# Side-chain replacements in a nanobody directed at a DUF4160 protein

The nanobody covered a surface of the DUF4160 domain-containing protein from Rhodoplanes serenus made up of a helical face, an N-terminal loop with an adjacent strand, and the C-terminal tail. The helical face mixed charged and aliphatic side chains, the loop presented a leucine, and the tail carried another leucine followed by acidic residues.

Target sequence: MPTIAYFLGLSVRMFFNGHEPPHVHVRHQGFRARVMIADGAIIDGHLPPTVARILRDWTALRRDALMRNWQAAREEAPLEFIGGLEDD

Starting nanobody (VHH) sequence: QVQLQESGGGLVQPGGSLRLSCAASGLTFKIILMSWYRQAPGKERELVATTTSSGRSTQYADSVKGRFTISRDNAKNTVSLQMNSLKPEDTAVYYCNLIERGRGRIGEYWGQGTQVTVSS

Predicted complex (target, then binder):
Amino acid sequence: MPTIAYFLGLSVRMFFNGHEPPHVHVRHQGFRARVMIADGAIIDGHLPPTVARILRDWTALRRDALMRNWQAAREEAPLEFIGGLEDD
Amino acid sequence: QVQLQESGGGLVQPGGSLRLSCAASGLTFKIILMSWYRQAPGKERELVATTTSSGRSTQYADSVKGRFTISRDNAKNTVSLQMNSLKPEDTAVYYCNLIERGRGRIGEYWGQGTQVTVSS
């Protein structure tokens, strides 16, 4: 499961051949959640409120790139690294 | 203690312009992210625009692209939002949000909000 984004202590990962609906796996400081790409909603797990809001907003900003990765994952093609919300 | 004060809201006709400003005081660490959010009655708070302190990463919600411009003055710890071609759908309370980071911690601060009303 490759990491496709890392920022503000958030690790965002995507499985090849994951089940619908399109989602990512997120980790932050011992918390973990599966998050829908369509609206940034948590499918299961938990994230602290500030982190959950930042991730939802990032998901909306990067939705096209996330969906391209989801399609690539279906085809077992290489995934692209997606920009976060901070300077390098 | 950290305080954020928004200003520049008001009533404007459709197609008009407003410039919001947010001044920060009491910061201890380096600001890394500066954002504007808005919340319309009965809706959830949504991100409008965000920029890093360097300006190298600047992003806008699709609904405001081409109409709104976020800018910053790091010397004064001020972030601004120029809002052009305003629409009734832009009516909301606008909130300034700052993220600072030091020694592995994230500090988050919100302003109290400024009302923007776009109505004929």
């Amino acid at each position: 499961m490759p990491t496709i984004a890392y920022f503000l202590g958030l690790s965002v990962r995507m499985f090849f051949n994951g089940h619908e609906p399109p989602h990512v796996h997120v980790r932050h400081q011992g918390f973990r959640a599966r998050v829908m790409i369509a609206d940034g909603a948590i499918i299961d797990g938990h994230l602290p409120p500030t982190v959950a809001r930042i991730l939802r907003d990032w998901t909306a900003l990067r939705r096209d790139a996330l969906m391209r990765n989801w399609q690539a994952a279906r085809e077992e093609a290489p995934l692209e690294f997606i920009g976060g919300l901070e300077d390098d | 203690q950290v305080q954020l004060q928004e200003s520049g809201g008001g009533l404007v006709q459709p197609g008009g312009s407003l410039r919001l400003s947010c001044a920060a005081s009491g910061l201890t660490f380096k600001i890394i992210l500066m954002s504007w959010y808005r919340q319309a009655p009965g809706k959830e708070r949504e991100l409008v625009a965000t920029t890093t302190s360097s300006g190298r990463s600047t992003q806008y919600a699709d609904s405001v692209k081409g109409r709104f411009t976020i800018s910053r003055d790091n010397a004064k710890n001020t972030v601004s939002l120029q809002m052009n071609s305003l629409k009734p759908e832009d009516t909301a309370v606008y909130y300034c949000n700052l993220i600072e980071r030091g020694r592995g911690r994230i500090g988050e601060y919100w302003g109290q909000g400024t009302q923007v009303t776009v109505s004929s």

Residues were numbered sequentially along each chain, with no antibody numbering scheme. All structures, and all judgements of whether a replacement strengthened, weakened or preserved binding, were computed rather than measured. Each design was made from and compared with the parent, the best sequence up to that point. Target residues are labelled as such; all others belong to the nanobody.

## 1. Ile32Val

Ile32Val, in CDR1, left predicted binding essentially unchanged and was not carried forward. Isoleucine lay against target Leu8, and the smaller valine touched both target Leu8 and Leu85. Leu33 and Ser35 gained contacts with target Asp57, while Tyr37 lost its hold on target Arg53, so gains and losses may have cancelled.

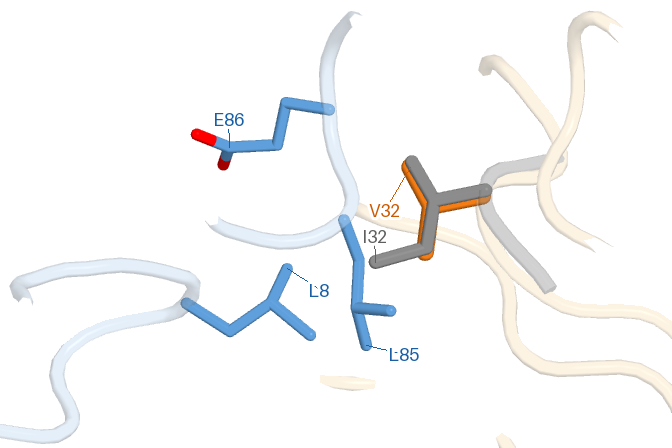
Ile32Val near target Leu8, Leu85 and Glu86, with the parent laid onto the new pose and, as in all close-ups, the old side chain gray, the new one orange and target residues blue. Here and below, any dashes link polar atoms that lie close in one sampled model; the discussion ignores those that don't recur across predictions.

## 2. Leu33Val

Predicted affinity fell with Leu33Val, also in CDR1, and leucine was retained. It had rested against Leu85 of the target's tail. The variant could not be placed reliably on the target, perhaps because the shorter, β-branched valine fitted this hydrophobic partner less well.

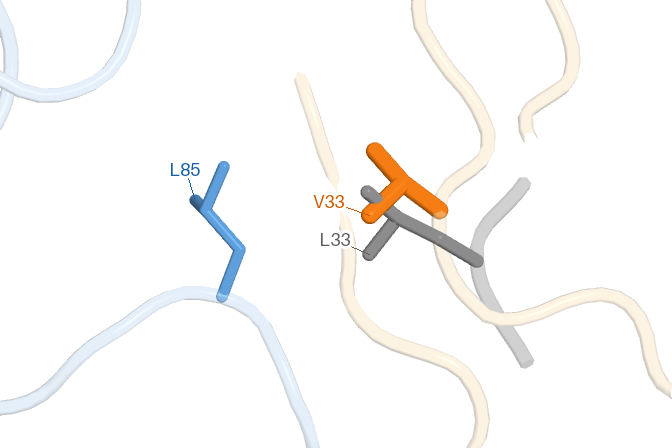
Leu33Val beside target Leu85.

## 3. Leu33Lys

The Leu33Lys design was less likely to bind, by the model, and was set aside. No dependable complex was obtained. Although the target's tail is acidic, the partner of Leu33 was the nonpolar target Leu85, which would probably accommodate a charge poorly.

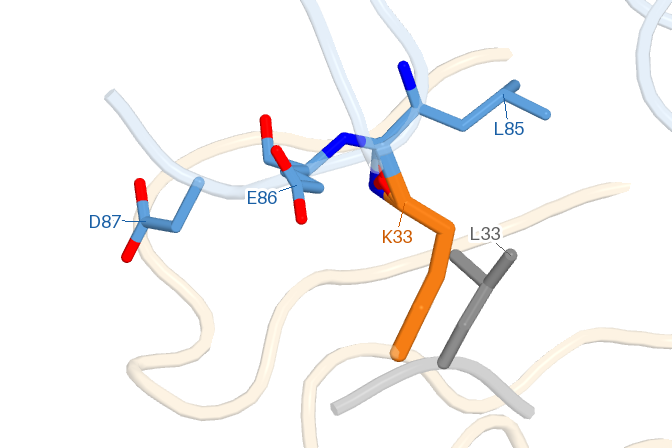
Leu33Lys with target Leu85, Glu86 and Asp87.

## 4. Gln59Tyr

Gln59Tyr, in CDR2, was predicted to destabilize the complex and was not kept. The flexible glutamine had lain against Leu61 on the target's helical face. A rigid aromatic ring may have been harder to fit there, but the variant's position was too uncertain to tell.

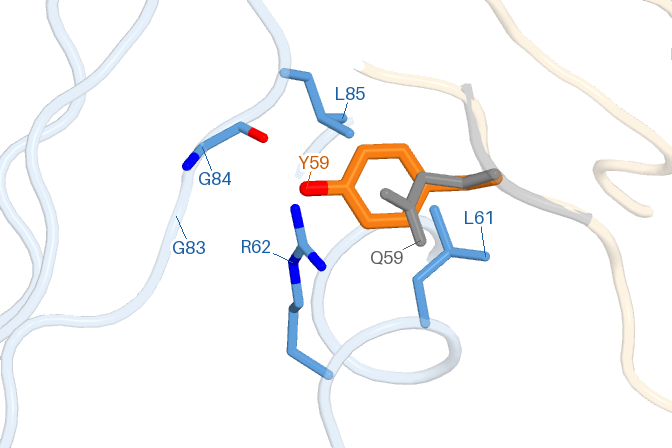
Gln59Tyr laid onto the parent's pose, near target Leu61, Arg62 and Leu85.

## 5. Thr52His

With Thr52His, in CDR2, predicted binding was reduced, and the parent stood. Threonine had nestled against target Glu86 and Asp87 and formed a hydrogen bond with the latter. The histidine design had no well-defined binding mode, suggesting that an imidazole was a poor substitute for the compact hydroxyl side chain.

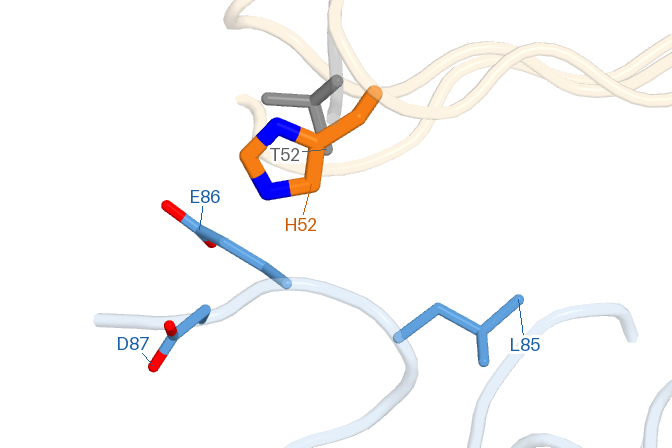
Thr52His with target Leu85, Glu86 and Asp87.

## 6. Asn97Gln

Asn97Gln, at the base of CDR3, was predicted to bind worse and was dropped. Asparagine had only grazed target Arg53, and the longer amide gave no trustworthy model of the complex. So marginal a contact did not explain the result.

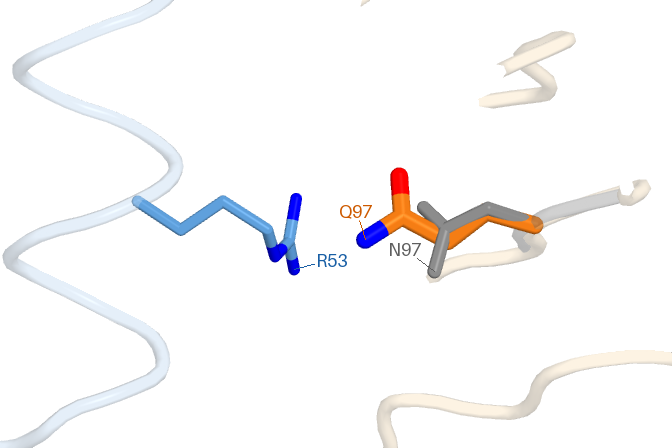
Asn97Gln laid onto the parent's pose, beside target Arg53.

## 7. Ser54His

Ser54His, in CDR2, lowered predicted affinity, so serine stayed. It had been hydrogen-bonded to target Asp87, and a small hydroxyl is a natural donor to a carboxylate. The larger histidine may have been unable to reproduce that geometry, although its placement remained unresolved.

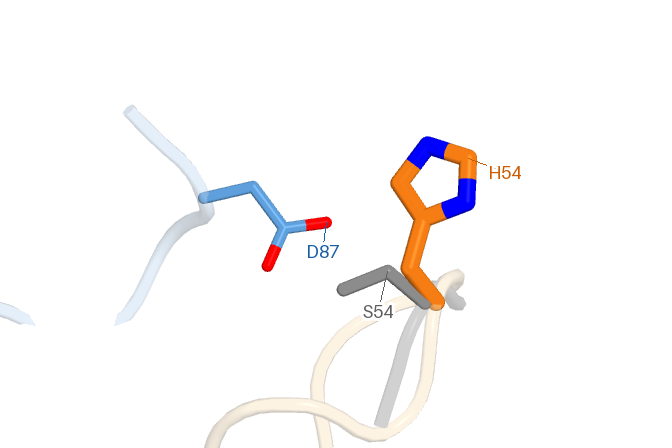
Ser54His laid onto the parent's pose, beside target Asp87.

## 8. Leu33Trp

By the model, Leu33Trp made the nanobody less likely to bind, and it was discarded. The leucine contact with target Leu85 gave way to no convincing arrangement. Together with the valine result, this suggested that shape mattered here as well as hydrophobicity, the indole perhaps being too bulky.

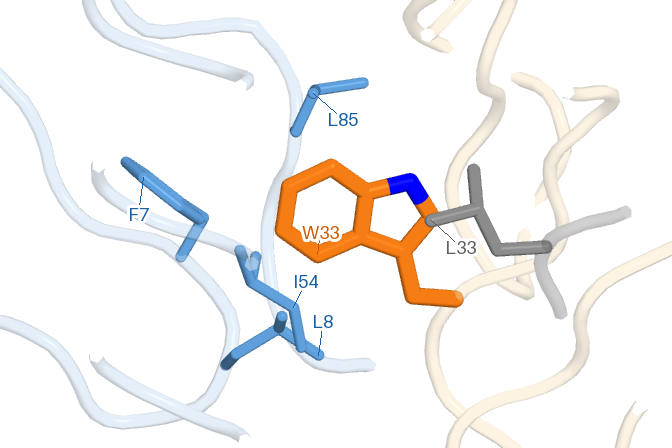
Leu33Trp among target Phe7, Leu8, Ile54 and Leu85.

## 9. Ile106Val

Predicted binding was reduced by Ile106Val, in CDR3, which was not retained. Isoleucine had leaned on target Leu8. Valine, one carbon smaller, may have covered that residue less well, but there was no reliable structure in which to check this.

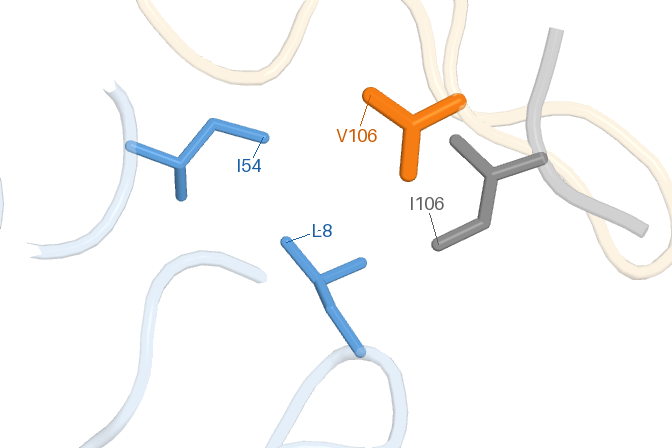
Ile106Val with target Leu8 and Ile54.

## 10. Glu108Asp

Predicted affinity rose sharply with Glu108Asp, in CDR3, and this design became the parent. Like glutamate, aspartate lay against target Thr50, hydrogen-bonded to it and formed a salt bridge with target Arg53. The new feature was a hydrogen bond from Asn97 to that same arginine. The shorter, less flexible acid may have held target Arg53 where both nanobody residues could engage it.

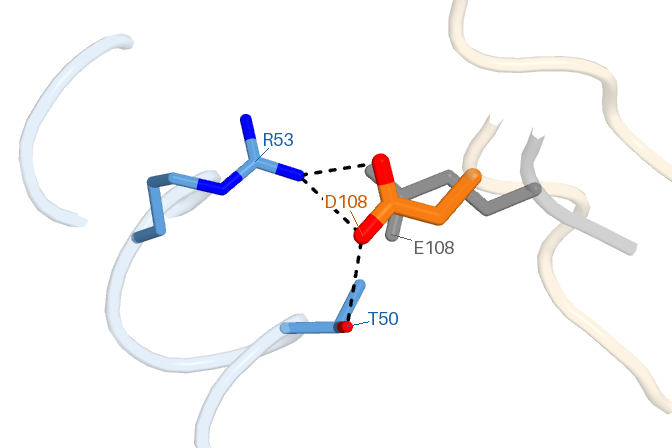
Glu108Asp with target Thr50 and Arg53.

## 11. Ser54Asp

Ser54Asp was predicted to bind worse than the Asp108 parent and was not adopted. In this background neither serine nor aspartate touched the target consistently, so direct contacts did not account for the difference. Adding negative charge to a loop that faced the target's acidic tail may have been unfavorable at longer range.

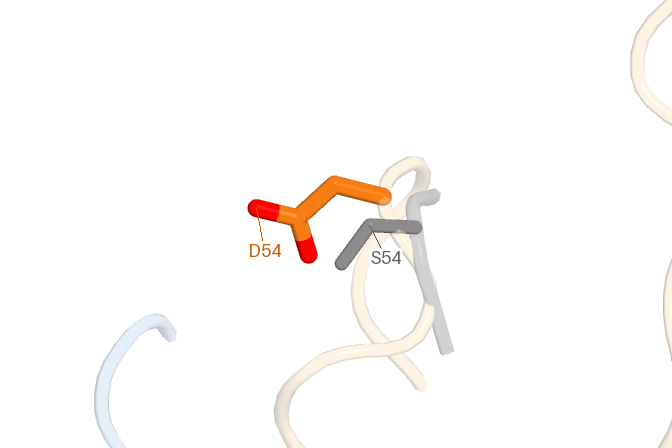
Ser54Asp with the parent laid onto the new pose and no target residue near enough to be drawn.

## 12. Ile32Val

Made in the Asp108 background, Ile32Val was predicted to stabilize the complex greatly and was carried forward. Isoleucine had spanned target Leu8, Leu85 and Glu86, whereas valine touched only target Leu8. Elsewhere, Tyr37, Leu47 and Thr52 gained contact with target Asp57, Leu61 and Glu86, respectively. The nanobody's own Thr50 left target Leu61, Ser57 lost a hydrogen bond to target Arg62, and Arg101 no longer lay against target Glu86.

The smaller residue may have let the framework and CDR2 settle better onto the helices and tail. Since the same replacement had been neutral in design 1, its predicted benefit appeared to depend on Asp108.

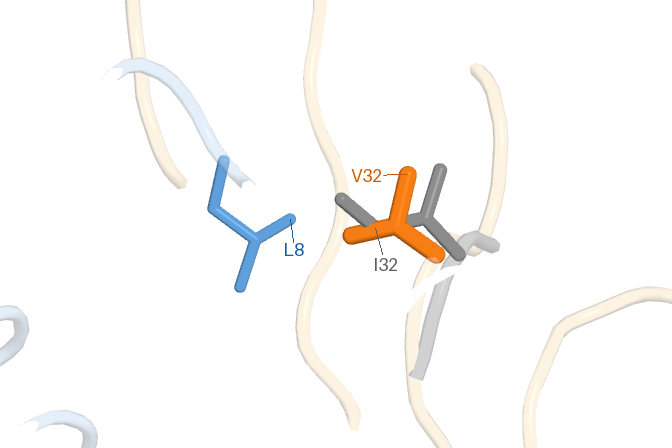
Ile32Val beside target Leu8, with the parent laid onto the new pose.

## 13. Ile106Phe

Ile106Phe made no appreciable difference to predicted binding, and the parent, bearing Val32 and Asp108, was kept. Here isoleucine only brushed target Leu8, His28, Thr50 and Val51. Phenylalanine made fuller contact with all of them and also reached target Ile54. The site therefore seemed to have room for a ring, but filling it brought no computed advantage.

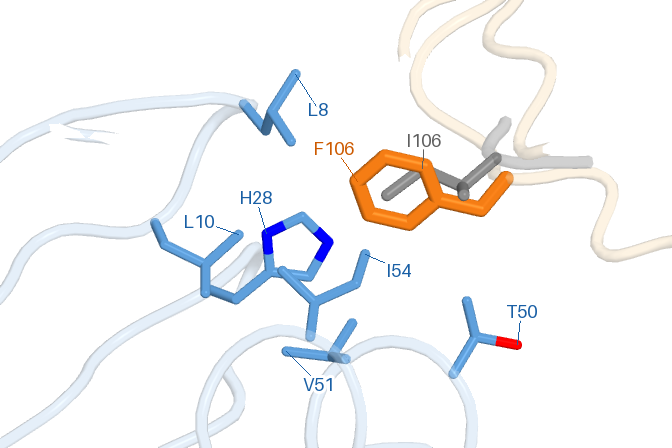
Ile106Phe among target Leu8, His28, Thr50, Val51 and Ile54.

## 14. Leu33Asp

The Leu33Asp design was far less likely to bind, by the model, and was rejected. In this parent, leucine bridged target Leu8 and Leu85, while aspartate made no persistent contact. Tyr37 also stopped resting against target Arg53, and Thr52 let go of target Asp87. A carboxylate in place of a hydrophobic contact, on an already acidic part of the target, probably unsettled the wider interface.

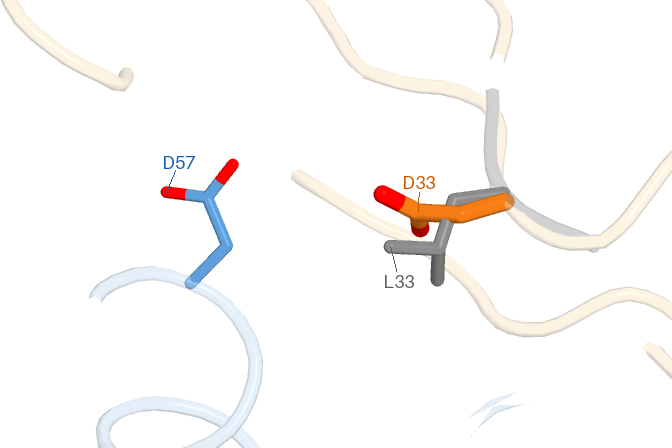
Leu33Asp near target Asp57, with the parent laid onto the new pose.

## 15. Leu33Pro

Predicted affinity fell with Leu33Pro, and leucine again remained. Proline preserved the contact with target Leu8, which Ile106 now touched as well, but did not reach target Leu85. Loss of that link to the tail was a plausible cause, and proline's constraint on the backbone may have contributed.

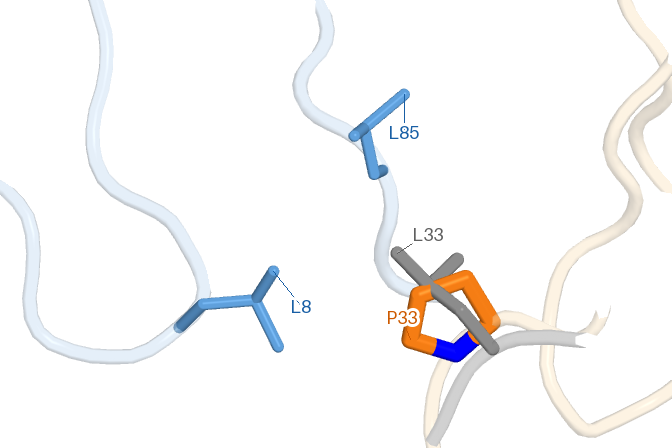
Leu33Pro with target Leu8 and Leu85.

## 16. Thr52His

Thr52His, repeated with Val32 and Asp108 present, was predicted to destabilize the complex and was left behind. Histidine kept threonine's contact with target Glu86 but neither touched nor hydrogen-bonded to target Asp87. Ser53 and Ser54 lost their hydrogen bonds to that aspartate too, including one from the Ser54 backbone. The ring apparently kept the carboxylate away from the cluster of donors in CDR2.

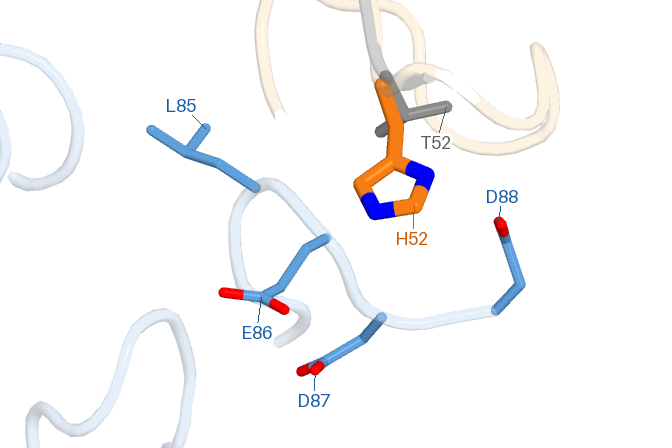
Thr52His with target Leu85, Glu86, Asp87 and Asp88.

## 17. Thr52Ser

Predicted binding was improved by Thr52Ser, which gave the next parent. Serine retained the contact with target Glu86 and the hydrogen bond to target Asp87, though it no longer pressed against the latter. Leu33 gained contact with target Glu86, and Ser53 gave up a hydrogen bond to target Asp87. Removing the methyl group while keeping the hydroxyl may have eased the fit of the tail.

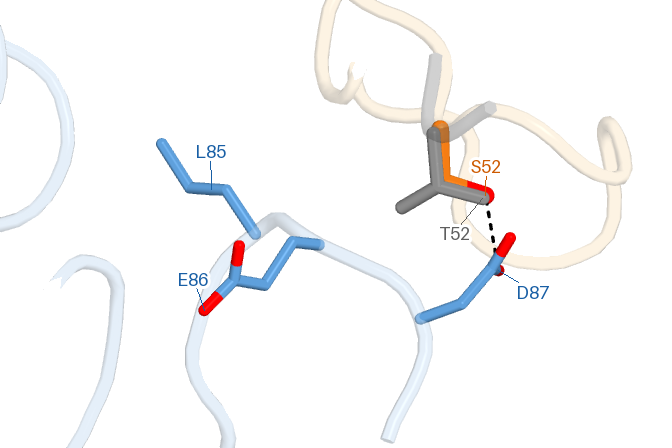
Thr52Ser with target Leu85, Glu86 and Asp87.

## 18. Ser52Ile

Ser52Ile was predicted to bind worse, so serine was preserved. Isoleucine, which has no hydroxyl, gave up target Glu86 and Asp87 for target Leu85, and the nanobody shifted. Val32 picked up target Leu85 and Glu86, and nanobody Thr50 met target Leu61, but Leu33, Tyr37 and Leu47 parted from target Glu86, Asp57 and Leu61, respectively. As with histidine, a larger side chain that missed the hydrogen bond seemed ill suited to this position.

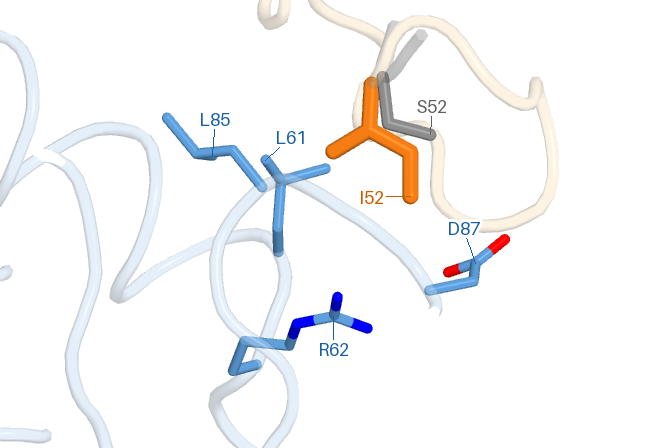
Ser52Ile near target Leu61, Arg62, Leu85 and Asp87, with the parent laid onto the new pose.

## 19. Ser57Thr

With Ser57Thr, in CDR2, predicted affinity stayed about level, and the parent was not replaced. Serine had hydrogen-bonded to the backbone of target Leu85, whereas threonine bonded to target Asp87. Leu33 lost its contact with target Glu86, and Arg101 its salt bridge to the same residue. The new hydrogen bond may have roughly offset these losses.

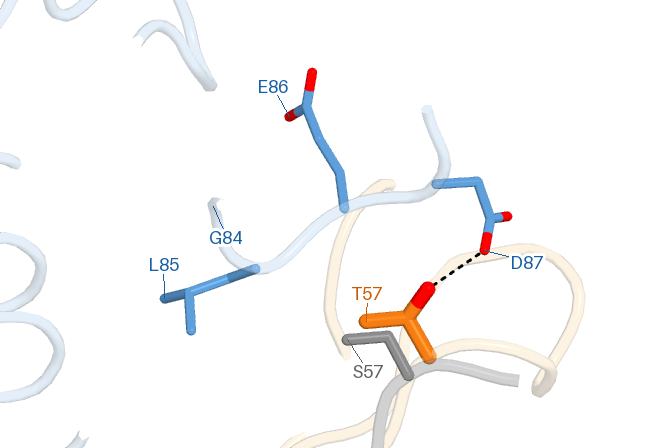
Ser57Thr with target Gly84, Leu85, Glu86 and Asp87.

## The final design and the target's preferences

The best sequence was design 17, Ile32Val/Thr52Ser/Glu108Asp. It was predicted to bind far better than the starting nanobody, and its interface was modelled with confidence.

Final sequence: QVQLQESGGGLVQPGGSLRLSCAASGLTFKIVLMSWYRQAPGKERELVATTSSSGRSTQYADSVKGRFTISRDNAKNTVSLQMNSLKPEDTAVYYCNLIERGRGRIGDYWGQGTQVTVSS

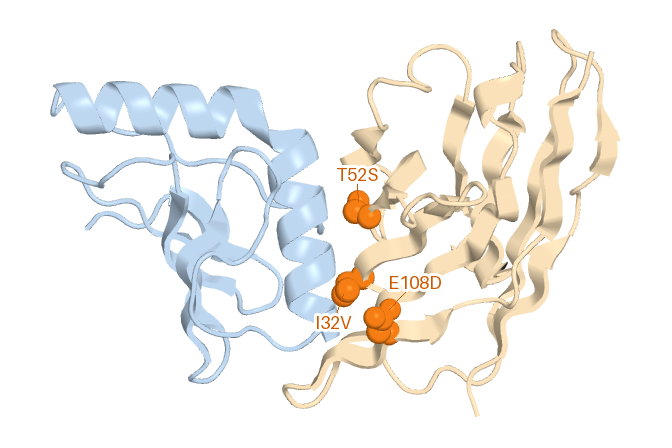
The whole final complex, with the target pale blue, the nanobody pale orange and the side chains that differ from the start shown as orange spheres.

On the helical face, the predictions favored a short acid at position 108, engaging target Thr50 and Arg53, with asparagine at 97 also bonding to that arginine. Tyr37, Leu47, Ile99 and Trp110, none of which was varied, covered target Arg53, Ile54, Asp57 and Leu61. Glutamine, preferred to tyrosine at 59, met target Leu61 and Arg62.

At the tail, the predictions favored leucine at 33 against target Leu85, and a small hydroxyl at 52, ideally serine, bonded to target Asp87. Ser54 and the backbone of Ser53 also held that aspartate, serine or threonine served at 57, and Arg101 paired with target Glu86. Near target Leu8, valine was preferred at 32 once Asp108 was present, and position 106 accepted isoleucine or phenylalanine, although valine fared worse in the starting background.

Each retained replacement removed a single carbon and kept the residue's chemistry, but shortening did not help everywhere. The predictions argued against charged, smaller or much bulkier residues at 33, histidine or isoleucine at 52, histidine or aspartate at 54, and a longer amide at 97.